The binder covered a strand and a neighbouring helix on the target, a dodecin domain-containing protein. The strand offered backbone hydrogen bonds and hydrophobic side chains, while the helix presented a mixture of small, polar and charged residues.

Target sequence: MSVAKVIEINASSSKSMEDAVQHGLKKAAESVKNIKSAWVNEIKAVTKDDGTITEWRVNMKVNFIVD

Starting nanobody (VHH): EVQLVESGGGVVQPGGSLRLSCAASGFTSDFDAMYWYRQAAGIERELIASIYSDGSTDYVDSVKGRFTISRDNSENTMYLQMNSLRAEDTGLYYCAADEDDPDDGNFYVYYWGQGTLVTVSS

Predicted complex (target, then binder):
């Protein structure tokens, strides 16, 4: 019997939004097996006073299957 | 199963105390840091206490002197001792853990627990 579960994670990258998502999922896969999808709930840009972006932060709910 | 599980929440009178626990299981890496966040209704989660692998701690001003974060020798469980509780401490308390080293390409990943409710009656 398979059960779908969700774990909530935050991930970050100094490079890009896509890199934050990809790095977060890759790291989660080291601990969480059978990842199927992720809901990207929020994306935040962290900036300096002049608006220069220094970090992308994402919040995700990662859907996976437990057999 | 990969999870962070908070426990110890409940209803308490102002001036009272509670001790929260966070048990981590199923993770393949050691955590660099563990955190307590709290969330009052309609507000974003607020970081309130941090404990790092070297044993150092940080607190926000609103809880400093009243709350103590600790981590037992097993490294699987973190605690938050909450003393002198006030009505404004009411909220959902989340455990979070950072599995990545921030220096590893400026990446990190946090995992979140489901939260434990603390109600300070007023």
């Amino acid at each position: 019997m398979s059960v779908a579960k969700v774990i909530e994670i935050n991930a970050s990258s100094s490079k890009s939004m896509e890199d934050a998502v990809q790095h977060g999922l890759k790291k989660a896969a080291e601990s969480v097996k059978n990842i199927k999808s992720a809901w990207v709930n929020e994306i935040k840009a962290v900036t300096k006073d002049d608006g220069t972006i220094t970090e992308w932060r994402v919040n995700m709910k990662v859907n996976f299957i437990v057999d | 199963e990969v999870q962070l599980v908070e426990s110890g929440g409940g209803v308490v009178q102002p001036g009272g105390s509670l001790r929260l626990s966070c048990a981590a299981s199923g993770f393949t890496s050691d955590f660099d840091a563990m955190y307590w966040y709290r969330q009052a209704a309609g507000i974003e989660r607020e970081l309130i206490a941090s404990i790092y692998s070297d044993g150092s701690t940080d607190y926000v001003d609103s809880v400093k002197g009243r709350f103590t974060i600790s981590r037992d020798n097993s490294e699987n469980t973190m605690y938050l001792q909450m003393n002198s509780l006030r009505a404004e401490d009411t909220g959902l308390y989340y455990c979070a853990a950072d599995e990545d080293d921030p220096d590893d390409g400026n990446f990190y990943v946090y995992y979140w627990g489901q939260g434990t409710l603390v109600t300070v009656s007023s």

Numbering is sequential along each chain rather than by an antibody scheme, and residues belong to the binder unless assigned to the target. Initially, Tyr108 and Tyr110 in the third binding loop (CDR3) and framework Trp112 paired through their backbones with target Ser12, Asn10 and Glu8, respectively. Each candidate was made from the best design so far, called the parent. All structures and binding outcomes were computed, and only experiments could confirm them.

## Candidate 1

Computed binding went up with p.Phe107Asn in CDR3. Phenylalanine had rested against target Ser12, Ser13, Asp19 and His23. Asparagine gave up the contact with target Asp19 but hydrogen-bonded to the backbone of target Ser14, suggesting that an amide suited this polar patch. Neighbouring Tyr108 also gained contacts with the strand, and this candidate became the parent.

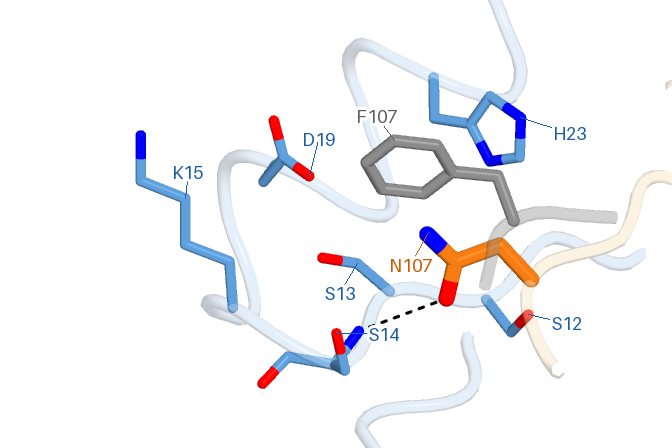
The p.Phe107Asn change, with the old side chain gray, the new one orange and target residues, including Ser12, Ser14 and His23, blue. Dashes in these pictures mark polar contacts in a single prediction; only those that persist from model to model count as bonds in the text.

## Candidate 2

The pair p.Asp100Leu/p.Asn107Tyr came out far behind in the prediction. In the parent, CDR3 Asp100 had only grazed target His23 and Lys27. No reliable binding arrangement emerged, although losing the Asn107 hydrogen bond may have contributed.

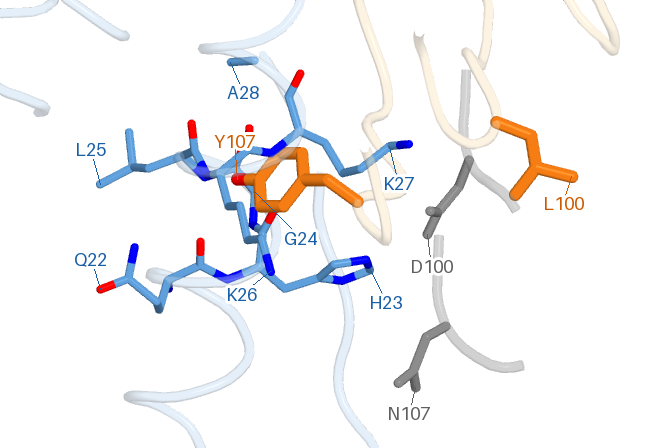
The p.Asp100Leu/p.Asn107Tyr changes overlaid on the parent's pose, near target His23 and Lys27.

## Candidate 3

With p.Asp100His/p.Asn107Trp/p.Val109Gln, the nanobody was predicted to bind much worse. CDR3 Val109 had lain against target His23 and Lys27, where a longer, polar glutamine might fit poorly. The complex was uncertain, however, and no single change could be blamed.

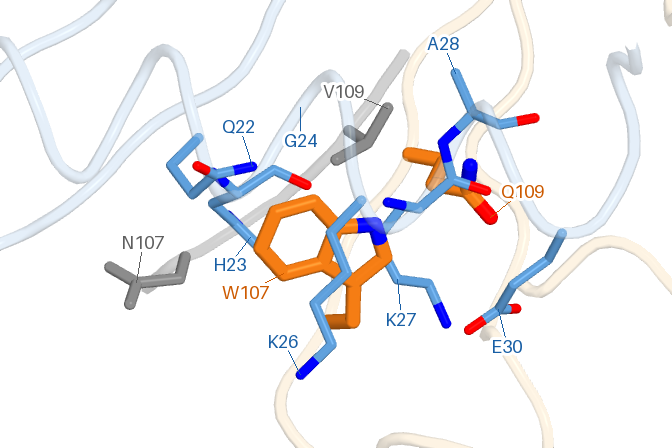
The p.Asn107Trp/p.Val109Gln changes on the parent's pose, beside target His23, Gly24 and Lys27.

## Candidate 4

Computed binding went down after p.Tyr108His/p.Tyr110Phe/p.Tyr111Phe. His108 kept the backbone pairing but lost tyrosine's packing against target Asn10, Ala11, Ser12 and Arg57, along with a hydrogen bond to that arginine. Both phenylalanines preserved their predecessors' contacts, so the smaller ring at 108 was the likeliest cause, though Thr28 and Asn107 also lost contacts.

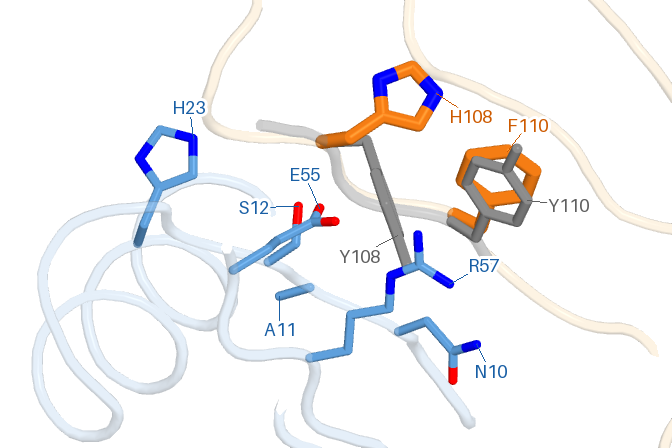
The p.Tyr108His/p.Tyr110Phe changes with target Asn10, Ser12 and Arg57.

## Candidate 5

The combination p.Asp100Asn/p.Asn107Ser/p.Tyr110Thr fell far behind in the prediction. It shortened the side chain that had reached target Ser14 and removed an aromatic ring from the paired strand. Without a dependable model of the complex, these effects could not be separated.

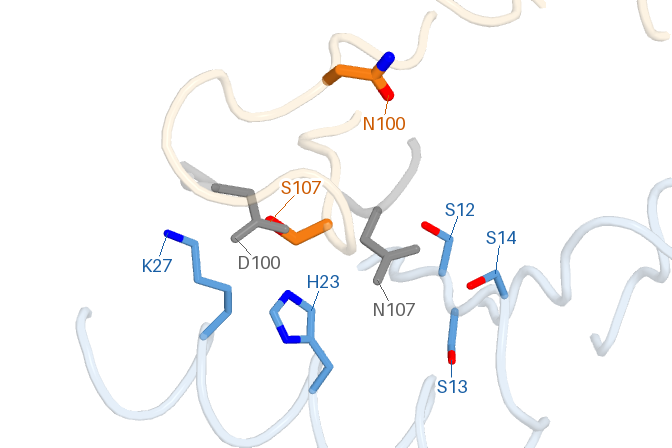
The p.Asp100Asn/p.Asn107Ser changes with target Ser14, His23 and Lys27.

## Candidate 6

For p.Phe27Ser/p.Tyr108Asn/p.Val109Tyr, computed binding went down sharply. Phe27, in CDR1, had lightly touched target Ile7 and Ser31. Losing the broad Tyr108 ring or crowding the target helix at binder position 109 could have mattered, but the binder could not be placed with confidence.

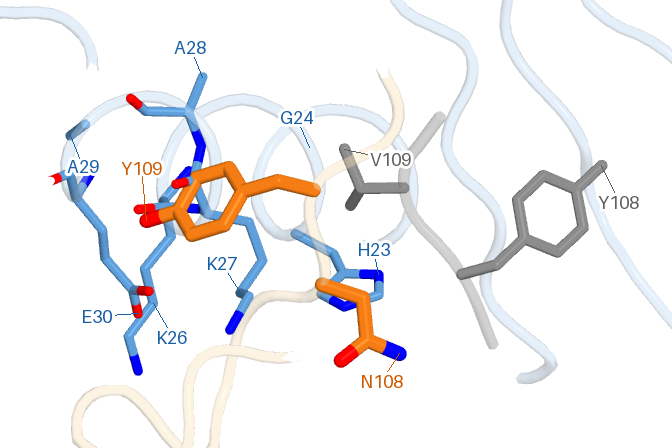
The p.Tyr108Asn/p.Val109Tyr changes on the parent's pose, near target His23 and Lys27.

## Candidate 7

On its own, p.Asp100Tyr was predicted to bind worse. Aspartate had made only marginal contact with target His23 and Lys27, yet its replacement left the pose uncertain. Direct contacts did not explain the loss.

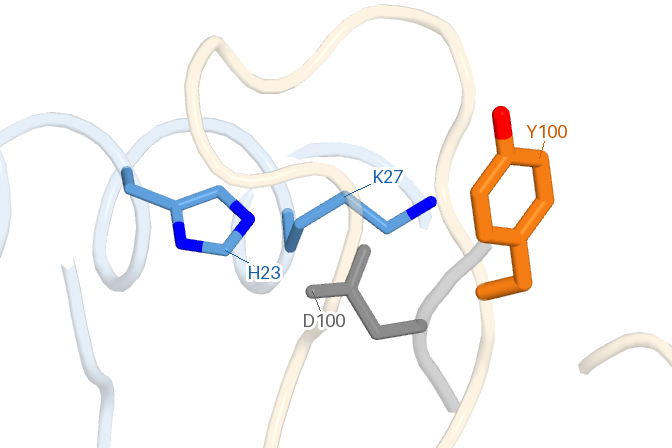
The p.Asp100Tyr change on the parent's pose, beside target His23 and Lys27.

## Candidate 8

The pair p.Thr28Lys/p.Tyr111Phe came out ahead in the prediction. In CDR1, Lys28 lost some of threonine's hydrogen bonds but kept the one from its backbone to target Ser31, and lay against target Glu30 and Ser31. Its positive charge may have complemented the glutamate. Phe111 retained the contacts with target Ile7, Ile9 and Ala28, a hydrophobic patch with little apparent need for a hydroxyl, and Val109 gained contact with target Gly24. Neither change was isolated, and both were carried forward.

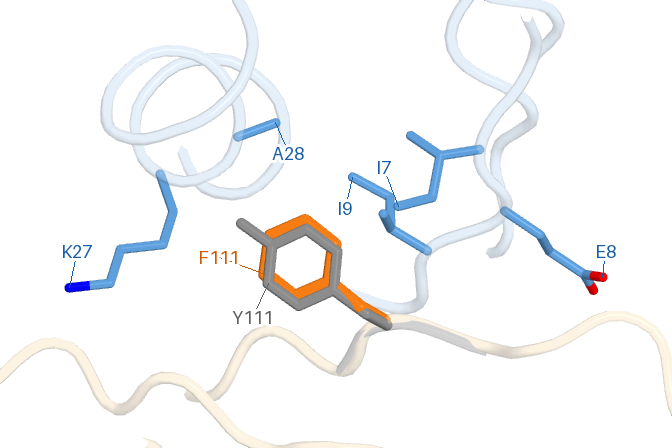
The p.Tyr111Phe change with target Ile7, Ile9 and Ala28.

## Candidate 9

Computed binding dropped steeply with p.Asp104Gln/p.Tyr108Trp. CDR3 Asp104 had lacked a steady target contact, whereas Tyr108 had been closely engaged with the strand. That made the larger ring the more obvious suspect, though no trustworthy pose was obtained.

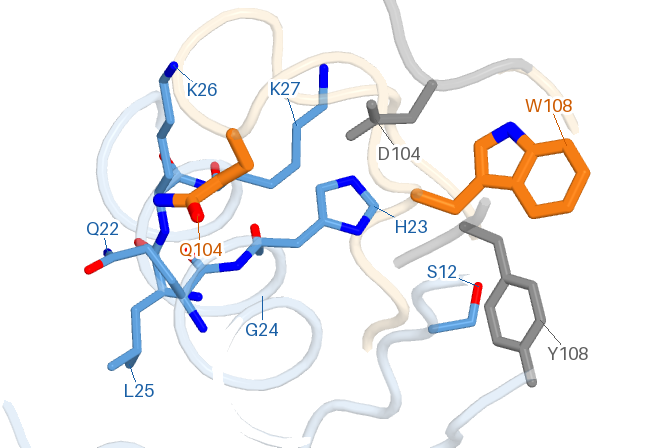
The p.Asp104Gln/p.Tyr108Trp changes on the parent's pose, near target Ser12 and His23.

## Candidate 10

Tested alone, p.Tyr108Trp was also predicted to bind much worse. Tyrosine's packing and its hydrogen bond to target Arg57 gave way to an unresolved interface. The bulkier indole was perhaps difficult to accommodate in this parent's loop.

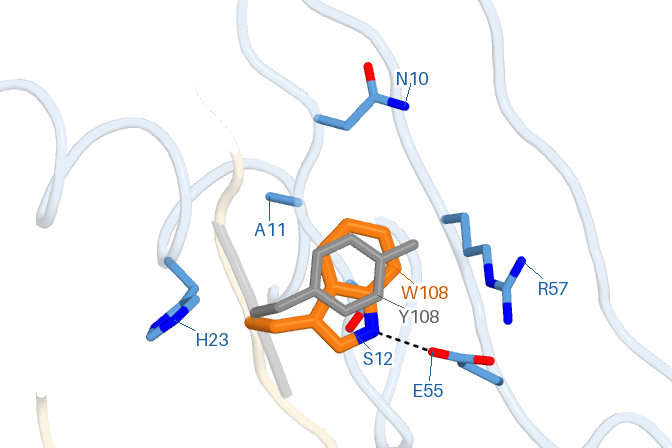
The p.Tyr108Trp change with target Asn10, Ser12 and Arg57.

## Candidate 11

With p.Tyr52Lys/p.Asn106Gly/p.Tyr108Trp, computed binding went up. Trp108 kept tyrosine's packing and backbone pairing, and exchanged the hydrogen bond to target Arg57 for bonds to target Ser12 and Glu55. Val109 lost its contact with target Gly24. Position 52, in CDR2, had no steady target contact before or after, and Gly106 lost asparagine's faint touch on target Ser12.

Because tryptophan alone had been unfavourable in the same parent, one or both accompanying changes evidently mattered. A flexible glycine may have let the loop seat the indole, but this was not tested separately. All three changes entered the parent.

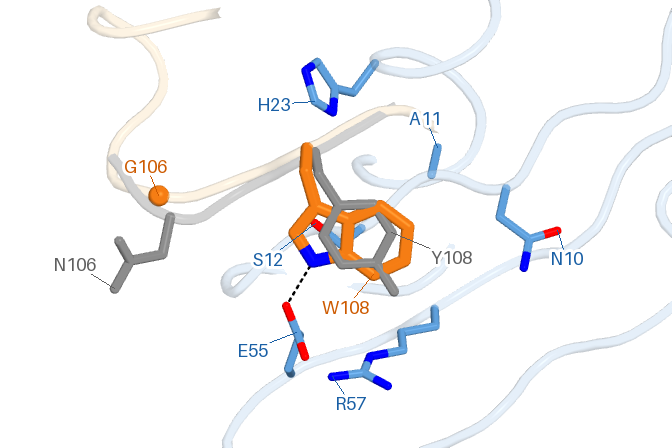
The p.Asn106Gly/p.Tyr108Trp changes with target Ser12, Glu55 and Arg57.

## Candidate 12

The single change p.Tyr110Gln came out far behind in the prediction. Backbone pairing with target Asn10 survived, and Asn107 gained contact with target His23. However, Val109 lost contact with target Ala11, and Trp112 lost its hydrogen bond to target Asn10. An aromatic ring at 110 may therefore have helped position its neighbours.

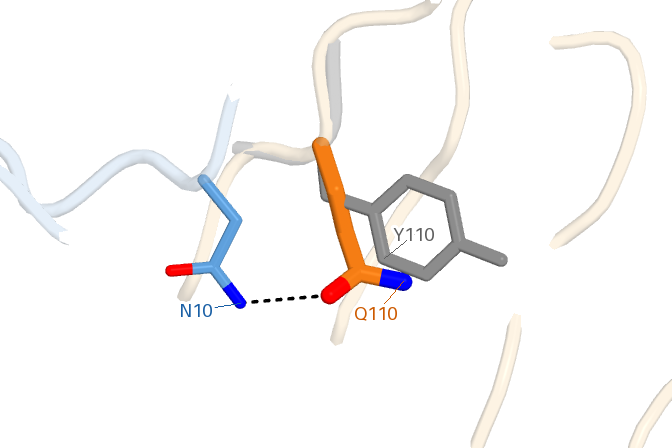
The p.Tyr110Gln change with target Asn10.

## Candidate 13

Computed binding went far down after p.Asp101Arg in CDR3. Aspartate had formed a salt bridge with target Lys27. Reversing the charge probably replaced attraction with repulsion, although the new complex was too uncertain to show this.

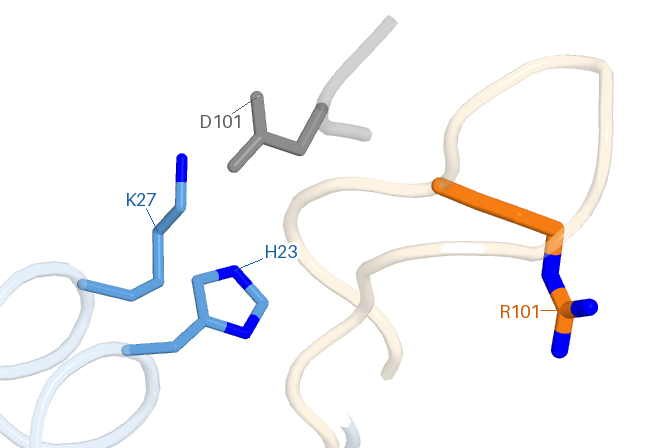
The p.Asp101Arg change on the parent's pose, near target His23 and Lys27.

## Candidate 14

The candidate carrying p.Asp100Lys was predicted to bind worse. Aspartate had brushed target Lys27, while lysine found no stable partner. Extra positive charge near that target lysine may have been unfavourable in this loop, but the contacts offered little evidence.

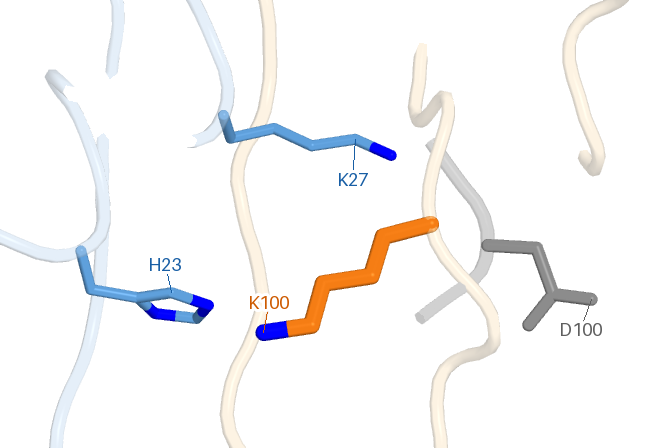
The p.Asp100Lys change with target His23 and Lys27.

## Candidate 15

The prediction put p.Phe27Leu/p.Asp104Lys/p.Phe111Leu far behind the parent. Both phenylalanines had contacted target Ile7, and Phe111 also reached target Ile9, Lys27 and Ala28, whereas Asp104 only skimmed target His23. Leucines may have covered the hydrophobic patch less fully, but no reliable pose supported that inference.

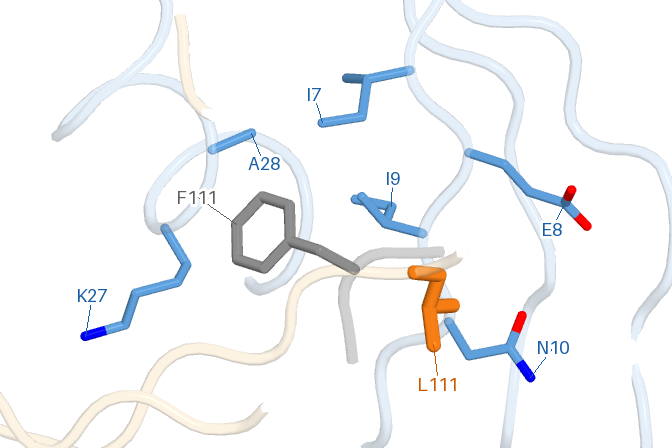
The p.Phe111Leu change on the parent's pose, with target Ile7, Ile9 and Ala28.

## Candidate 16

For p.Glu99Tyr/p.Asp104Lys, computed binding went down heavily. CDR3 Glu99 had leaned on target Lys27 while lying near the like-charged target Glu30. Any relief of that repulsion was apparently outweighed, perhaps by the loss of acidic groups near the lysine. The binding geometry remained unresolved.

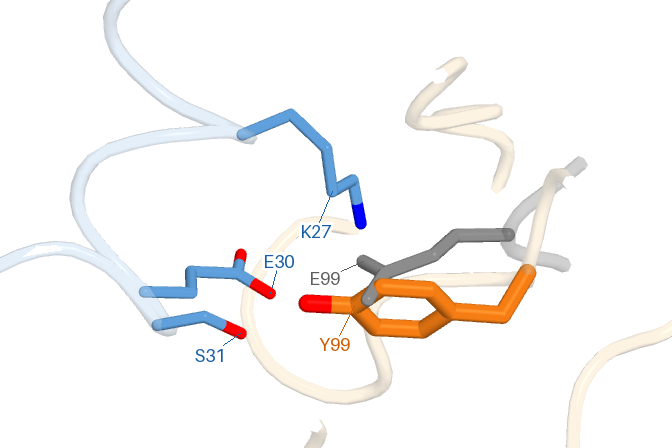
The p.Glu99Tyr change on the parent's pose, with target Lys27, Glu30 and Ser31.

## Candidate 17

The CDR3 combination p.Asp98Glu/p.Asp100Lys/p.Gly105Asp was predicted to bind better. Positions 98 and 105 had no steady target contact before or after, and Lys100, like aspartate, only grazed target Lys27, so contacts did not explain the gain. Since Lys100 alone had been unfavourable, its companions may have compensated through loop shape or charge balance. All three changes were kept.

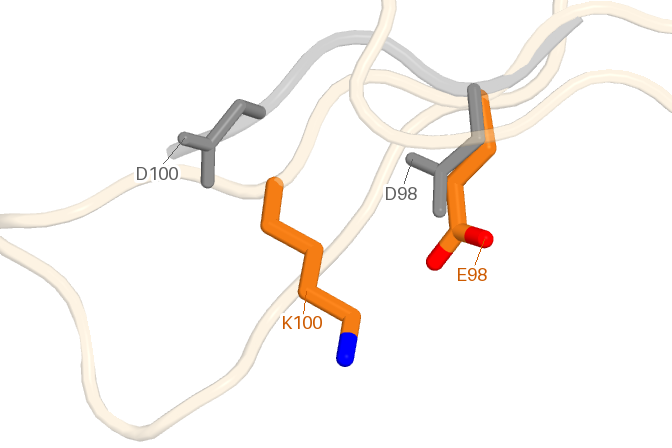
The p.Asp98Glu/p.Asp100Lys changes, with no target residue close enough to be drawn.

## Candidate 18

Computed binding fell sharply with p.Lys28Arg/p.Trp108His/p.Val109Trp. The changes altered the residue facing target Glu30, removed the indole beside target Glu55, and added bulk where valine had fitted against target Ile9, Ala11 and Lys27. The resulting pose was too doubtful to apportion the loss.

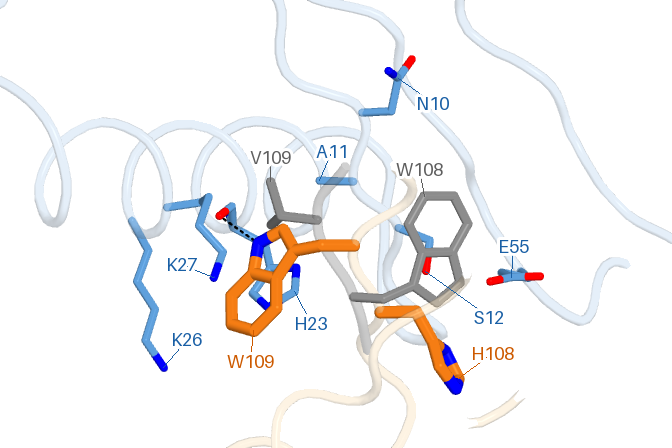
The p.Trp108His/p.Val109Trp changes with target Ala11, Lys27 and Glu55.

## Candidate 19

The pair p.Gly26Thr/p.Val109Ile came out far behind in the prediction. CDR1 Gly26 had scarcely reached target Ser31, while Val109 had sat between the target's strand and helix. Either a stiffer CDR1 or crowding by isoleucine's extra carbon could have been responsible, and no dependable complex emerged to distinguish them.

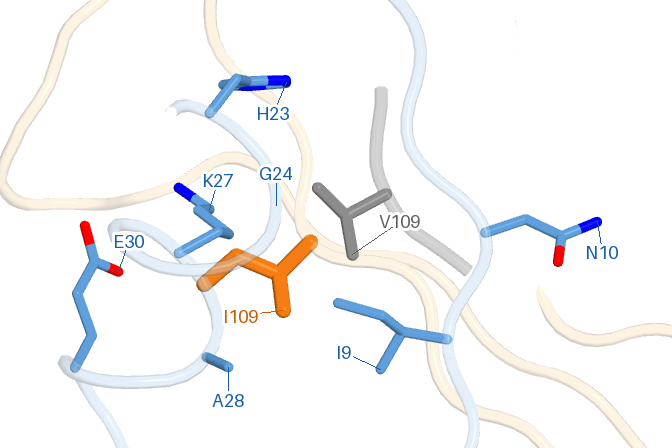
The p.Val109Ile change on the parent's pose, near target Ile9, Gly24 and Lys27.

## The resulting design and the target's preferences

Candidate 17 was the best overall. It had a confidently modelled interface and was predicted to bind far better than the starting nanobody.

Final sequence: EVQLVESGGGVVQPGGSLRLSCAASGFKSDFDAMYWYRQAAGIERELIASIKSDGSTDYVDSVKGRFTISRDNSENTMYLQMNSLRAEDTGLYYCAAEEKDPDDDGNWVYFWGQGTLVTVSS

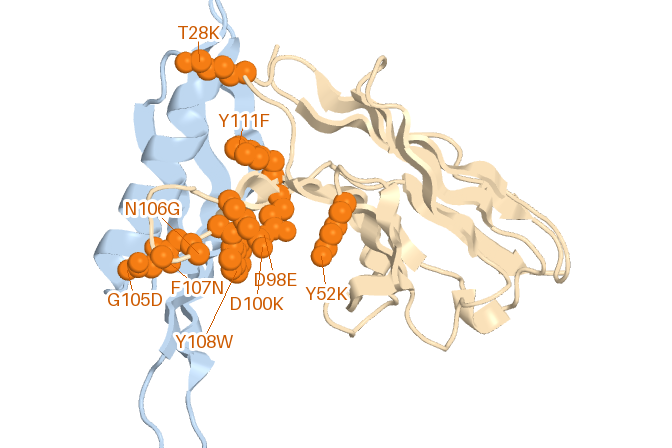
The whole final complex, with the target pale blue, the binder pale orange and side chains that differ from the start as orange spheres.

The predictions favoured a binder that paired residues 108, 110 and 112 with the target strand and kept aromatic side chains at those positions. Around this core, they favoured Asn107 for hydrogen bonding to target Ser14, compact Val109 between strand and helix, and an aromatic ring at 111 over target Ile7, Ile9 and Ala28. Trp108 was preferred to tyrosine only when accompanied by Lys52 and Gly106. At the margins, Phe27 covered target Ile7, Lys28 met target Glu30 and Ser31, and the untested framework residues Glu1 and Arg45 formed salt bridges with target Lys5 and Glu8, respectively.

The clearest changes to avoid, according to the predictions, were glutamine at 110 and arginine at 101, near target Lys27. Smaller residues at 108, leucine at 111 and every replacement tried for Val109 also fared poorly, though only in combinations. Replacing Asp100 was disfavoured except when lysine arrived with Glu98 and Asp105, so positions 100 and 108 both had to be judged together with the surrounding sequence.